# Substitutions in a nanobody against a Bacillus FtsK gamma domain

The target was an FtsK gamma domain-containing protein from Bacillus: MKKSLTYEEVRDWVMSNPFGDRTMSPIAIKYRYMISYMDAAKFLERLEQDGIVSQWDEVVGSPRTILKTSQSSGNV

The starting binder was a nanobody of 118 residues: QVQLVETGGGLVQPGGSLKLSCAASGSISSFYVMGWYRQAPGKQRELVATMLRNKPLISEDSVKGRFTISRDNAKNTVYLQMNSLKPEDTAVYYCNAALDRGGDVEYWGQGTQVTVSS

In silico complex, binder last:
């Protein structure tokens, strides 16, 4: 909603591998959090800097690969 | 060309139910995102529910537990089941869709009126 979205919140969601196939796109973040496309892309740039997602391949809107995931054994 | 067509709107009494449908036709056979926005008179359009791939997201606390979004990928159709309707739900409901590639491109339907009489 209108609450301030933190990087840590986005990072935790991305690392949960929310779609099960280790993909993450700017559109997914935009619609998950109701933020601008530009802000979603900025989150991905920071995730890339932290080694969590793959480097951008310079194609507009292309999905990233999730490189680091959280391990949630027995936790639902 | 891509066309989103909403159906299922109408007049309903408080406490009633409606099921909205949005069928996508044209050159795009599958959308990454399909969802519903609404706009009440004199208010800004607001996101109601999103189907992000196959994960439903309900955006508004006021509709949680009352509205359910679902999707039929074979028919390229998204649904909004609206239960326990209130006069505050009166609005034009718009279908929306997006791809996961090609940047920030959105597709919109023409809208369907939902009126909940007080």
């Amino acid at each position: 909603m209108k609450k301030s979205l933190t990087y840590e919140e986005v990072r935790d969601w991305v690392m949960s591998n929310p779609f099960g196939d280790r993909t993450m796109s700017p559109i997914a973040i935009k619609y998950r959090y109701m933020i601008s496309y530009m802000d979603a892309a900025k989150f991905l740039e920071r995730l890339e800097q932290d080694g969590i997602v793959s480097q951008w391949d310079e194609v507009v809107g292309s999905p990233r690969t999730i490189l680091k995931t959280s391990q949630s054994s027995g936790n639902v | 060309q891509v066309q989103l067509v909403e159906t299922g709107g109408g007049l309903v009494q408080p406490g009633g139910s409606l099921k909205l449908s949005c069928a996508a036709s044209g050159s795009i056979s599958s959308f990454y995102v399909m969802g519903w926005y609404r706009q009440a008179p004199g208010k800004q359009r607001e996101l109601v529910a999103t189907m992000l791939r196959n994960k439903p997201l309900i955006s508004e606390d006021s509709v949680k537990g009352r509205f359910t979004i679902s999707r039929d990928n074979a028919k390229n159709t998204v649904y909004l089941q609206m239960n326990s309707l209130k006069p505050e739900d009166t609005a034009v409901y718009y279908c929306n869709a997006a791809l996961d590639r090609g940047g920030d491109v959105e597709y919109w339907g023409q809208g369907t009126q939902v009126t909940v009489s007080s």

Numbering runs sequentially along each chain and follows no antibody scheme. The site centred on a helical stretch of the target bearing Ile27, Ala28, Lys30, Tyr31 and Arg32, flanked by loops carrying Phe19, Asp21, Thr23 and Met34. All three of the binder's CDR loops touched it. Every structure and outcome here was computed, not measured, and real binding may differ. Each round altered the parent, meaning the best design up to that point.

## Round 1: V33I

The binder's Val33, in CDR1, rested against the target's Tyr31, and V33I added one carbon to it. The variant was a poorer predicted binder and was set aside. It could not be placed reliably on the target, so any reason is an inference, but there may have been little spare room beside the ring.

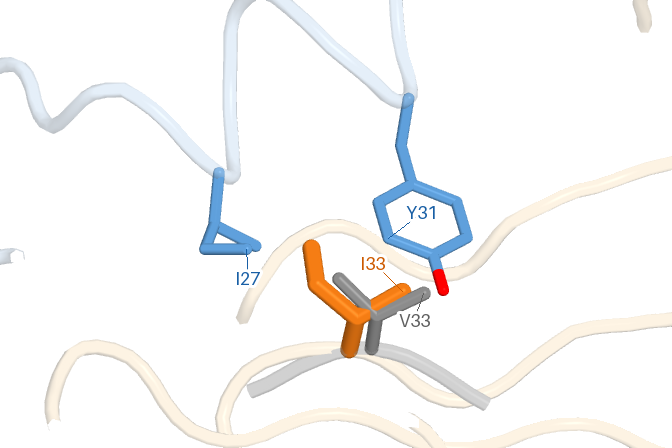
V33I near the target's Ile27 and Tyr31, with the old side chain in gray, the new one in orange and target residues in blue. Throughout, dashed lines are the polar contacts of just the one model drawn; the description keeps to bonds found in a majority of the models.

## Round 2: L52M

In CDR2, Leu52 lay against the target's Phe19, Ala28 and Arg32. Replacing it with methionine was predicted to impair binding severely, and leucine stayed. No dependable binding arrangement emerged. Methionine is also nonpolar, but its flexible, unbranched chain may have fitted this spot less snugly.

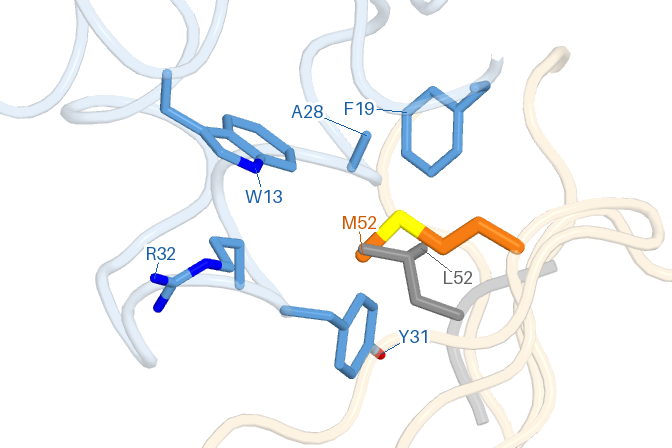
L52M among the target's Trp13, Phe19, Ala28, Tyr31 and Arg32.

## Round 3: E106I

Glu106 in CDR3 formed a salt bridge with the target's Lys30 and a hydrogen bond with its Tyr31. With E106I, the modelled interaction got much weaker, and the parent stood. The variant's position on the target was uncertain. Isoleucine can make neither polar bond, which plausibly explains the loss.

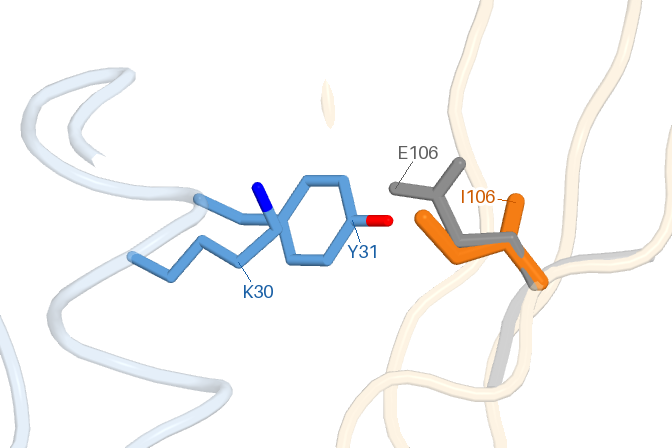
E106I beside the target's Lys30 and Tyr31.

## Round 4: A98I

Ala98, also in CDR3, set its methyl group against the target's Tyr31. A98I put a much larger nonpolar group there. It underperformed badly in silico and was dropped. There was no trustworthy complex to inspect, though crowding is a reasonable guess where even alanine already reached the ring.

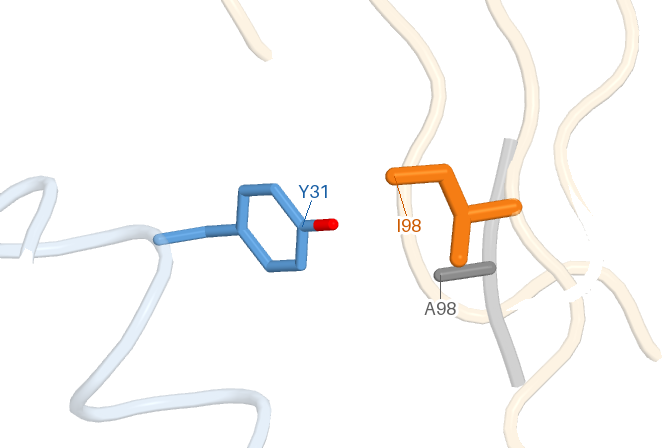
A98I next to the target's Tyr31.

## Round 5: D104F

Asp104 in CDR3 made a salt bridge with the target's Lys30 and touched the target's Tyr37. Exchanging it for phenylalanine was predicted to improve binding, and this variant became the parent.

The new ring contacted the target's Ile27, Lys30, Tyr31 and Tyr37. Elsewhere, the binder's Leu52 reached the target's Trp13 and its Asp100 reached Ile27, while its Glu106 lost the salt bridge to Lys30. Covering nonpolar surface, which can include the carbon stem of a lysine, apparently outweighed both ion pairs. Exposed salt bridges often contribute little because water competes for the charges.

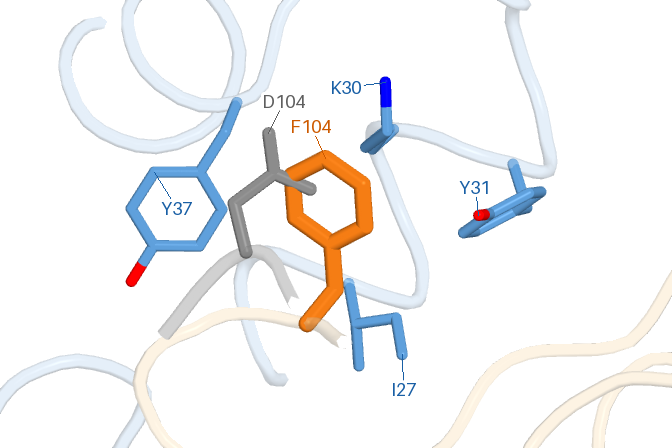
D104F among the target's Ile27, Lys30, Tyr31 and Tyr37.

## Round 6: V33I

V33I was now tested alongside Phe104, in a parent whose Val33 still leaned on the target's Tyr31. The result was expected to be a much weaker binder and was discarded. Its placement was unreliable, and the change in CDR3 had seemingly made no room for the extra carbon.

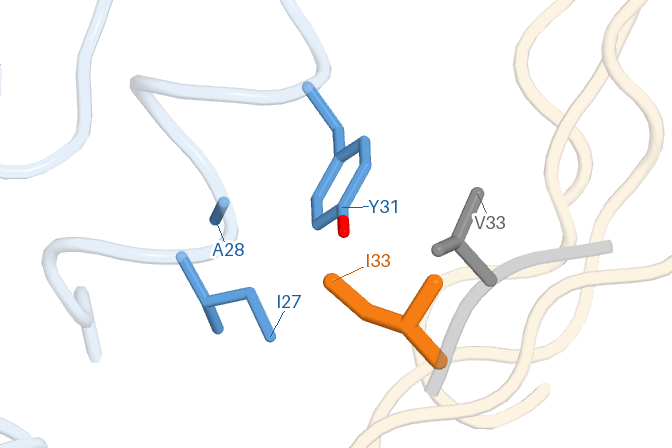
V33I near the target's Ile27, Ala28 and Tyr31.

## Round 7: L52F

The binder's Leu52 now touched the target's Trp13, Phe19, Ala28 and Arg32, and L52F offered these residues an aromatic ring. The modelled interaction got far weaker, so the parent was kept. No convincing complex formed. Aromatic neighbours can favor phenylalanine, but a broad, rigid ring may have been too bulky here.

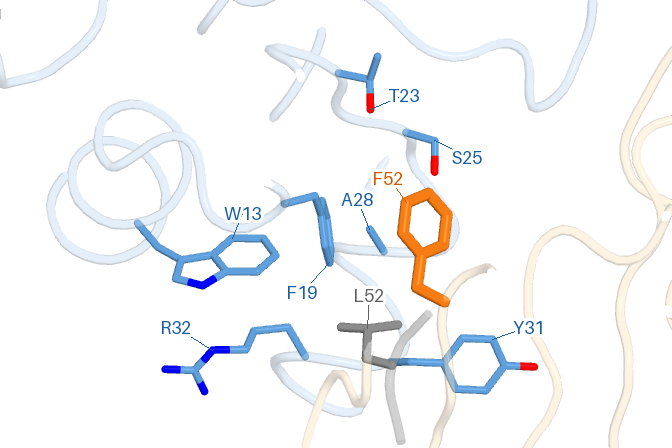
L52F with the target's Trp13, Phe19, Thr23, Ser25, Ala28, Tyr31 and Arg32.

## Round 8: L52I

L52I moved the branch point of the same leucine, which met the target's Trp13, Phe19, Ala28 and Arg32, closer to the backbone. This variant outperformed the parent in silico and replaced it.

Ile52 kept the last three contacts and traded Trp13 for the target's Tyr31. The binder's Leu57 regained a contact with Arg32 that it had made in the starting design, while its Arg53 lost a hydrogen bond to the target's Thr23. Leucine and isoleucine are isomers, so the gain probably came from shape.

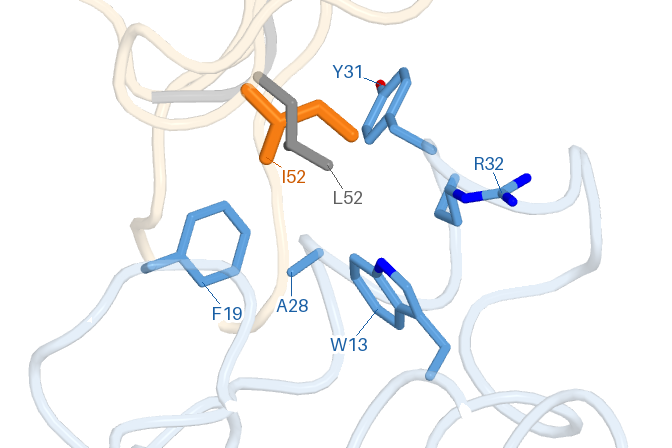
L52I among the target's Trp13, Phe19, Ala28, Tyr31 and Arg32.

## Round 9: V33I

In the new parent, the binder's Val33 touched the target's Ile27 as well as Tyr31. Here V33I gave a far poorer predicted binder, and valine remained. The variant found no reliable position on the target. Similar results in three backgrounds suggested a constraint local to this residue.

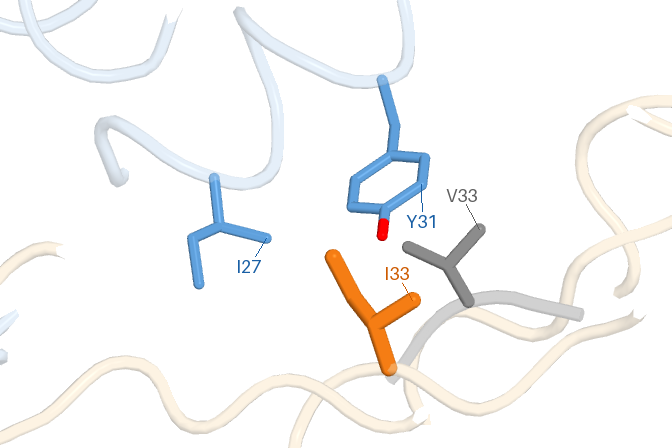
V33I beside the target's Ile27 and Tyr31.

## Round 10: K55E

Lys55 in CDR2 lay against the target's Phe19, and K55E reversed its charge. The variant was expected to be a stronger binder and was carried forward. Glu55 touched the same phenylalanine and gained no new partner, so the contacts did not explain the improvement. Removing a positive charge from the vicinity of the target's Arg32 might have helped.

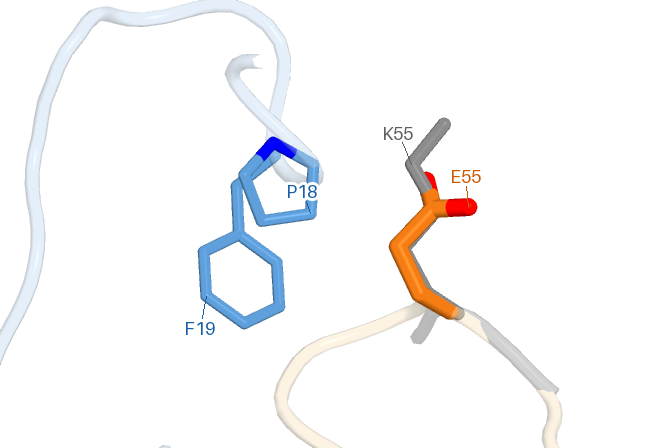
K55E next to the target's Pro18 and Phe19.

## Round 11: Y32F

The binder's Tyr32, in CDR1, covered the target's Ile27 and Ala28. Y32F removed only its hydroxyl group. The substitution was predicted to impair binding greatly and was not kept.

Phe32 held both contacts, and the binder's framework Tyr37 gained one with the target's Met34. However, the binder's Leu57 parted from the target's Arg32, and its Phe104 from Tyr31. The hydroxyl may have helped set the binder's orientation, although no hydrogen bond from it to the target was seen.

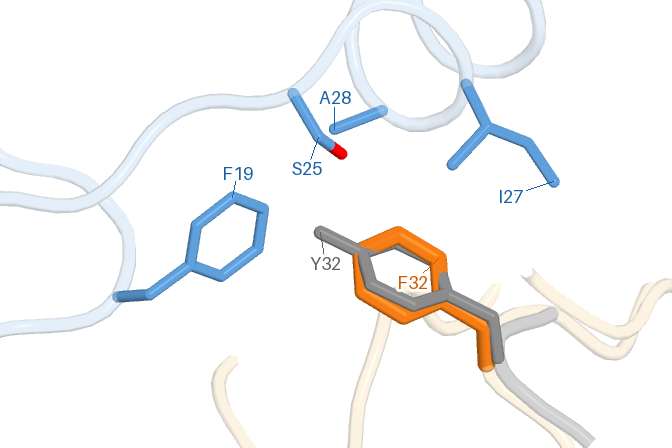
Y32F near the target's Phe19, Ser25, Ile27 and Ala28.

## Round 12: G102L

Gly102 in CDR3 only grazed the target's Val60, and G102L gave it a nonpolar side chain. This design underperformed by a wide margin in silico, leaving the parent unchanged.

Leu102 made no lasting contact with the target. The binder's Asp100 lost hold of the target's Ile27, and its Phe104 of both Ile27 and Lys30. Glycine allows backbone angles that other residues resist, so the loop probably needed it to present those neighbours.

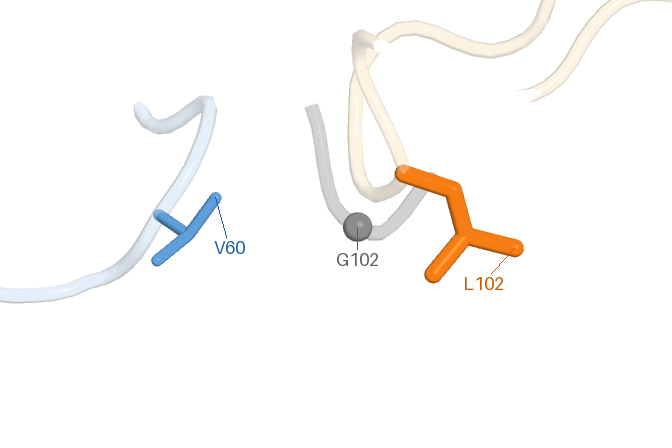
G102L near the target's Val60.

## Round 13: Y32W

Y32W placed a larger ring system where the binder's Tyr32 met the target's Ile27 and Ala28. The modelled interaction became much weaker, and tyrosine was retained.

Trp32 kept Ala28 but left Ile27, touching the target's Phe19, Thr23, Met24 and Ser25 instead. More contacts did not mean a better fit. Together with round 11, this suggested that the position depended on both the size of tyrosine and its hydroxyl.

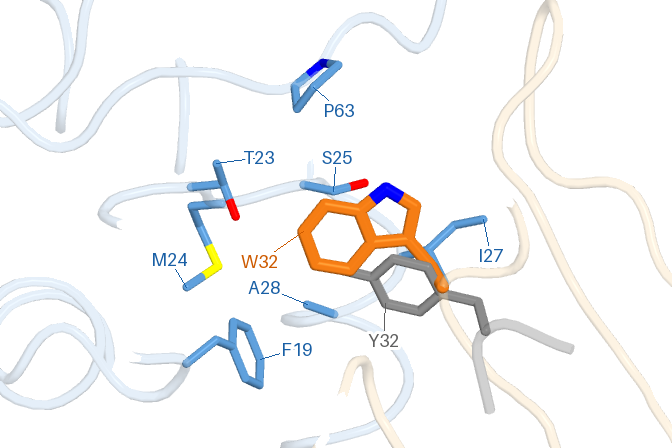
Y32W with the target's Phe19, Thr23, Met24, Ser25, Ile27, Ala28 and Pro63.

## Round 14: I52L

The binder's Ile52 contacted the target's Phe19, Ala28, Tyr31 and Arg32. I52L restored the original leucine, now alongside Glu55. The variant was a much poorer predicted binder, so isoleucine stayed. Leu52 kept the other contacts but missed Tyr31, supporting the inference that reaching this ring was isoleucine's advantage.

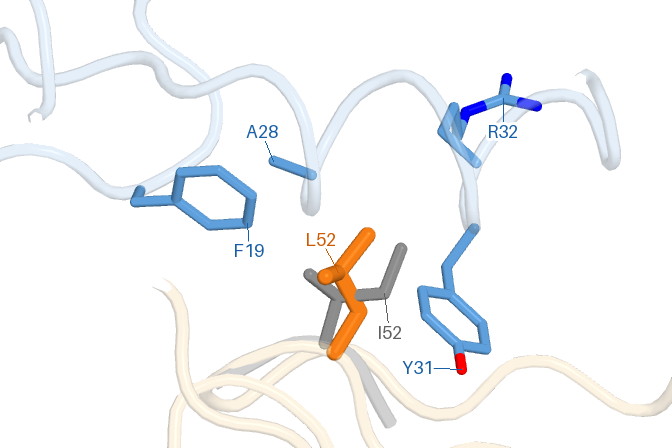
I52L among the target's Phe19, Ala28, Tyr31 and Arg32.

## Round 15: E55Y

The binder's Glu55 touched only the target's Phe19, and E55Y swapped its carboxylate for a phenol ring. The modelled interaction got stronger, making this the new parent.

Tyr55 lay against the target's Trp13, Pro18 and Phe19 and also formed a hydrogen bond with Trp13. The binder's Tyr37 gained contact with the target's Met34. Aromatic rings pack well against proline and one another, so tyrosine likely used this patch more fully than either charged residue. A negative charge was evidently not required.

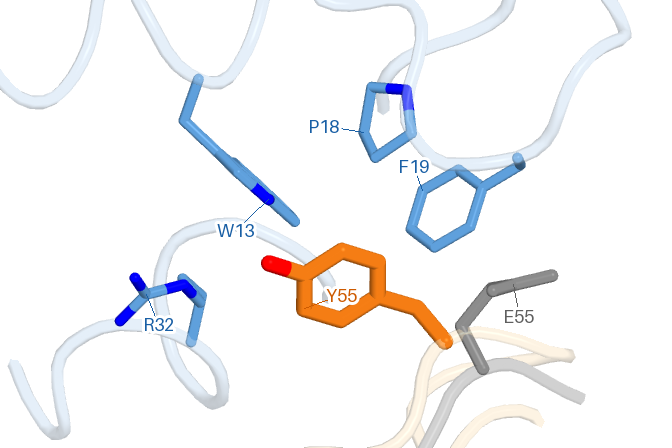
E55Y beside the target's Trp13, Pro18, Phe19 and Arg32.

## Round 16: V33L

V33L put a longer side chain, branched farther out, where the binder's Val33 met the target's Ile27 and Tyr31. It was expected to be a far weaker binder and was rejected. No credible placement emerged. Both leucine and isoleucine exceed valine by one carbon, so limited space was the simplest inference.

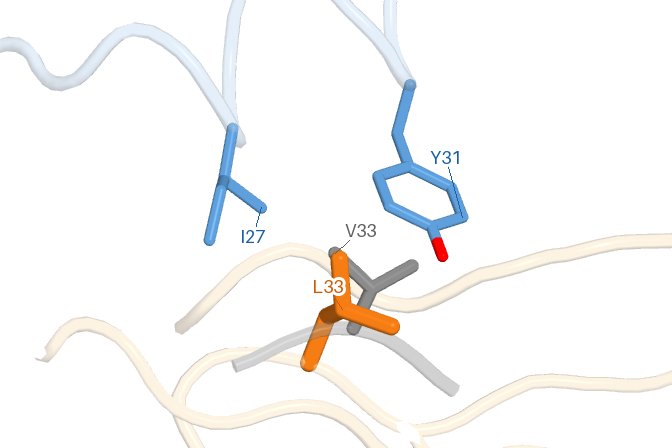
V33L next to the target's Ile27 and Tyr31.

## What the target wants from a binder

The best design came from round 15 and differed from the start by L52I, K55Y (by way of glutamate) and D104F: QVQLVETGGGLVQPGGSLKLSCAASGSISSFYVMGWYRQAPGKQRELVATMIRNYPLISEDSVKGRFTISRDNAKNTVYLQMNSLKPEDTAVYYCNAALDRGGFVEYWGQGTQVTVSS

It was a far better predicted binder than the starting nanobody, and its interface was modelled with confidence.

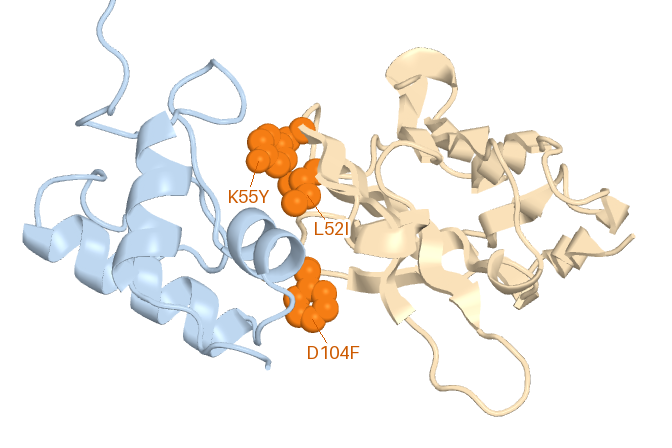
The final complex, with the target in pale blue, the binder in pale orange and side chains that differ from the start as orange spheres.

The predictions favor aromatic residues on either side of a closely fitted centre. Binder position 104 suits phenylalanine, against the target's Ile27, Lys30 and Tyr37, even at the cost of salt bridges. Position 55 suits tyrosine, against the target's Trp13, Pro18 and Phe19. Between them, position 52 prefers isoleucine, which reaches the target's Tyr31, over leucine, methionine or phenylalanine.

Around that same Tyr31, the predictions favor keeping the binder's Val33 and Ala98 small and its Glu106 able to form a hydrogen bond. They also favor retaining the binder's Tyr32 over Ile27 and Ala28, and Gly102 within CDR3. Other contacts were never tested by substitution: the binder's Arg53 bonded to the target's Asp21 and Thr23 in the final model, Leu57 met Arg32, Asp100 met Ile27, and framework Tyr37 and Leu47 met Met34.

The changes to avoid, by these predictions, are extra bulk at binder positions 33 and 98, other aromatics at 32, a bulky replacement for Gly102 and loss of the polar group at 106.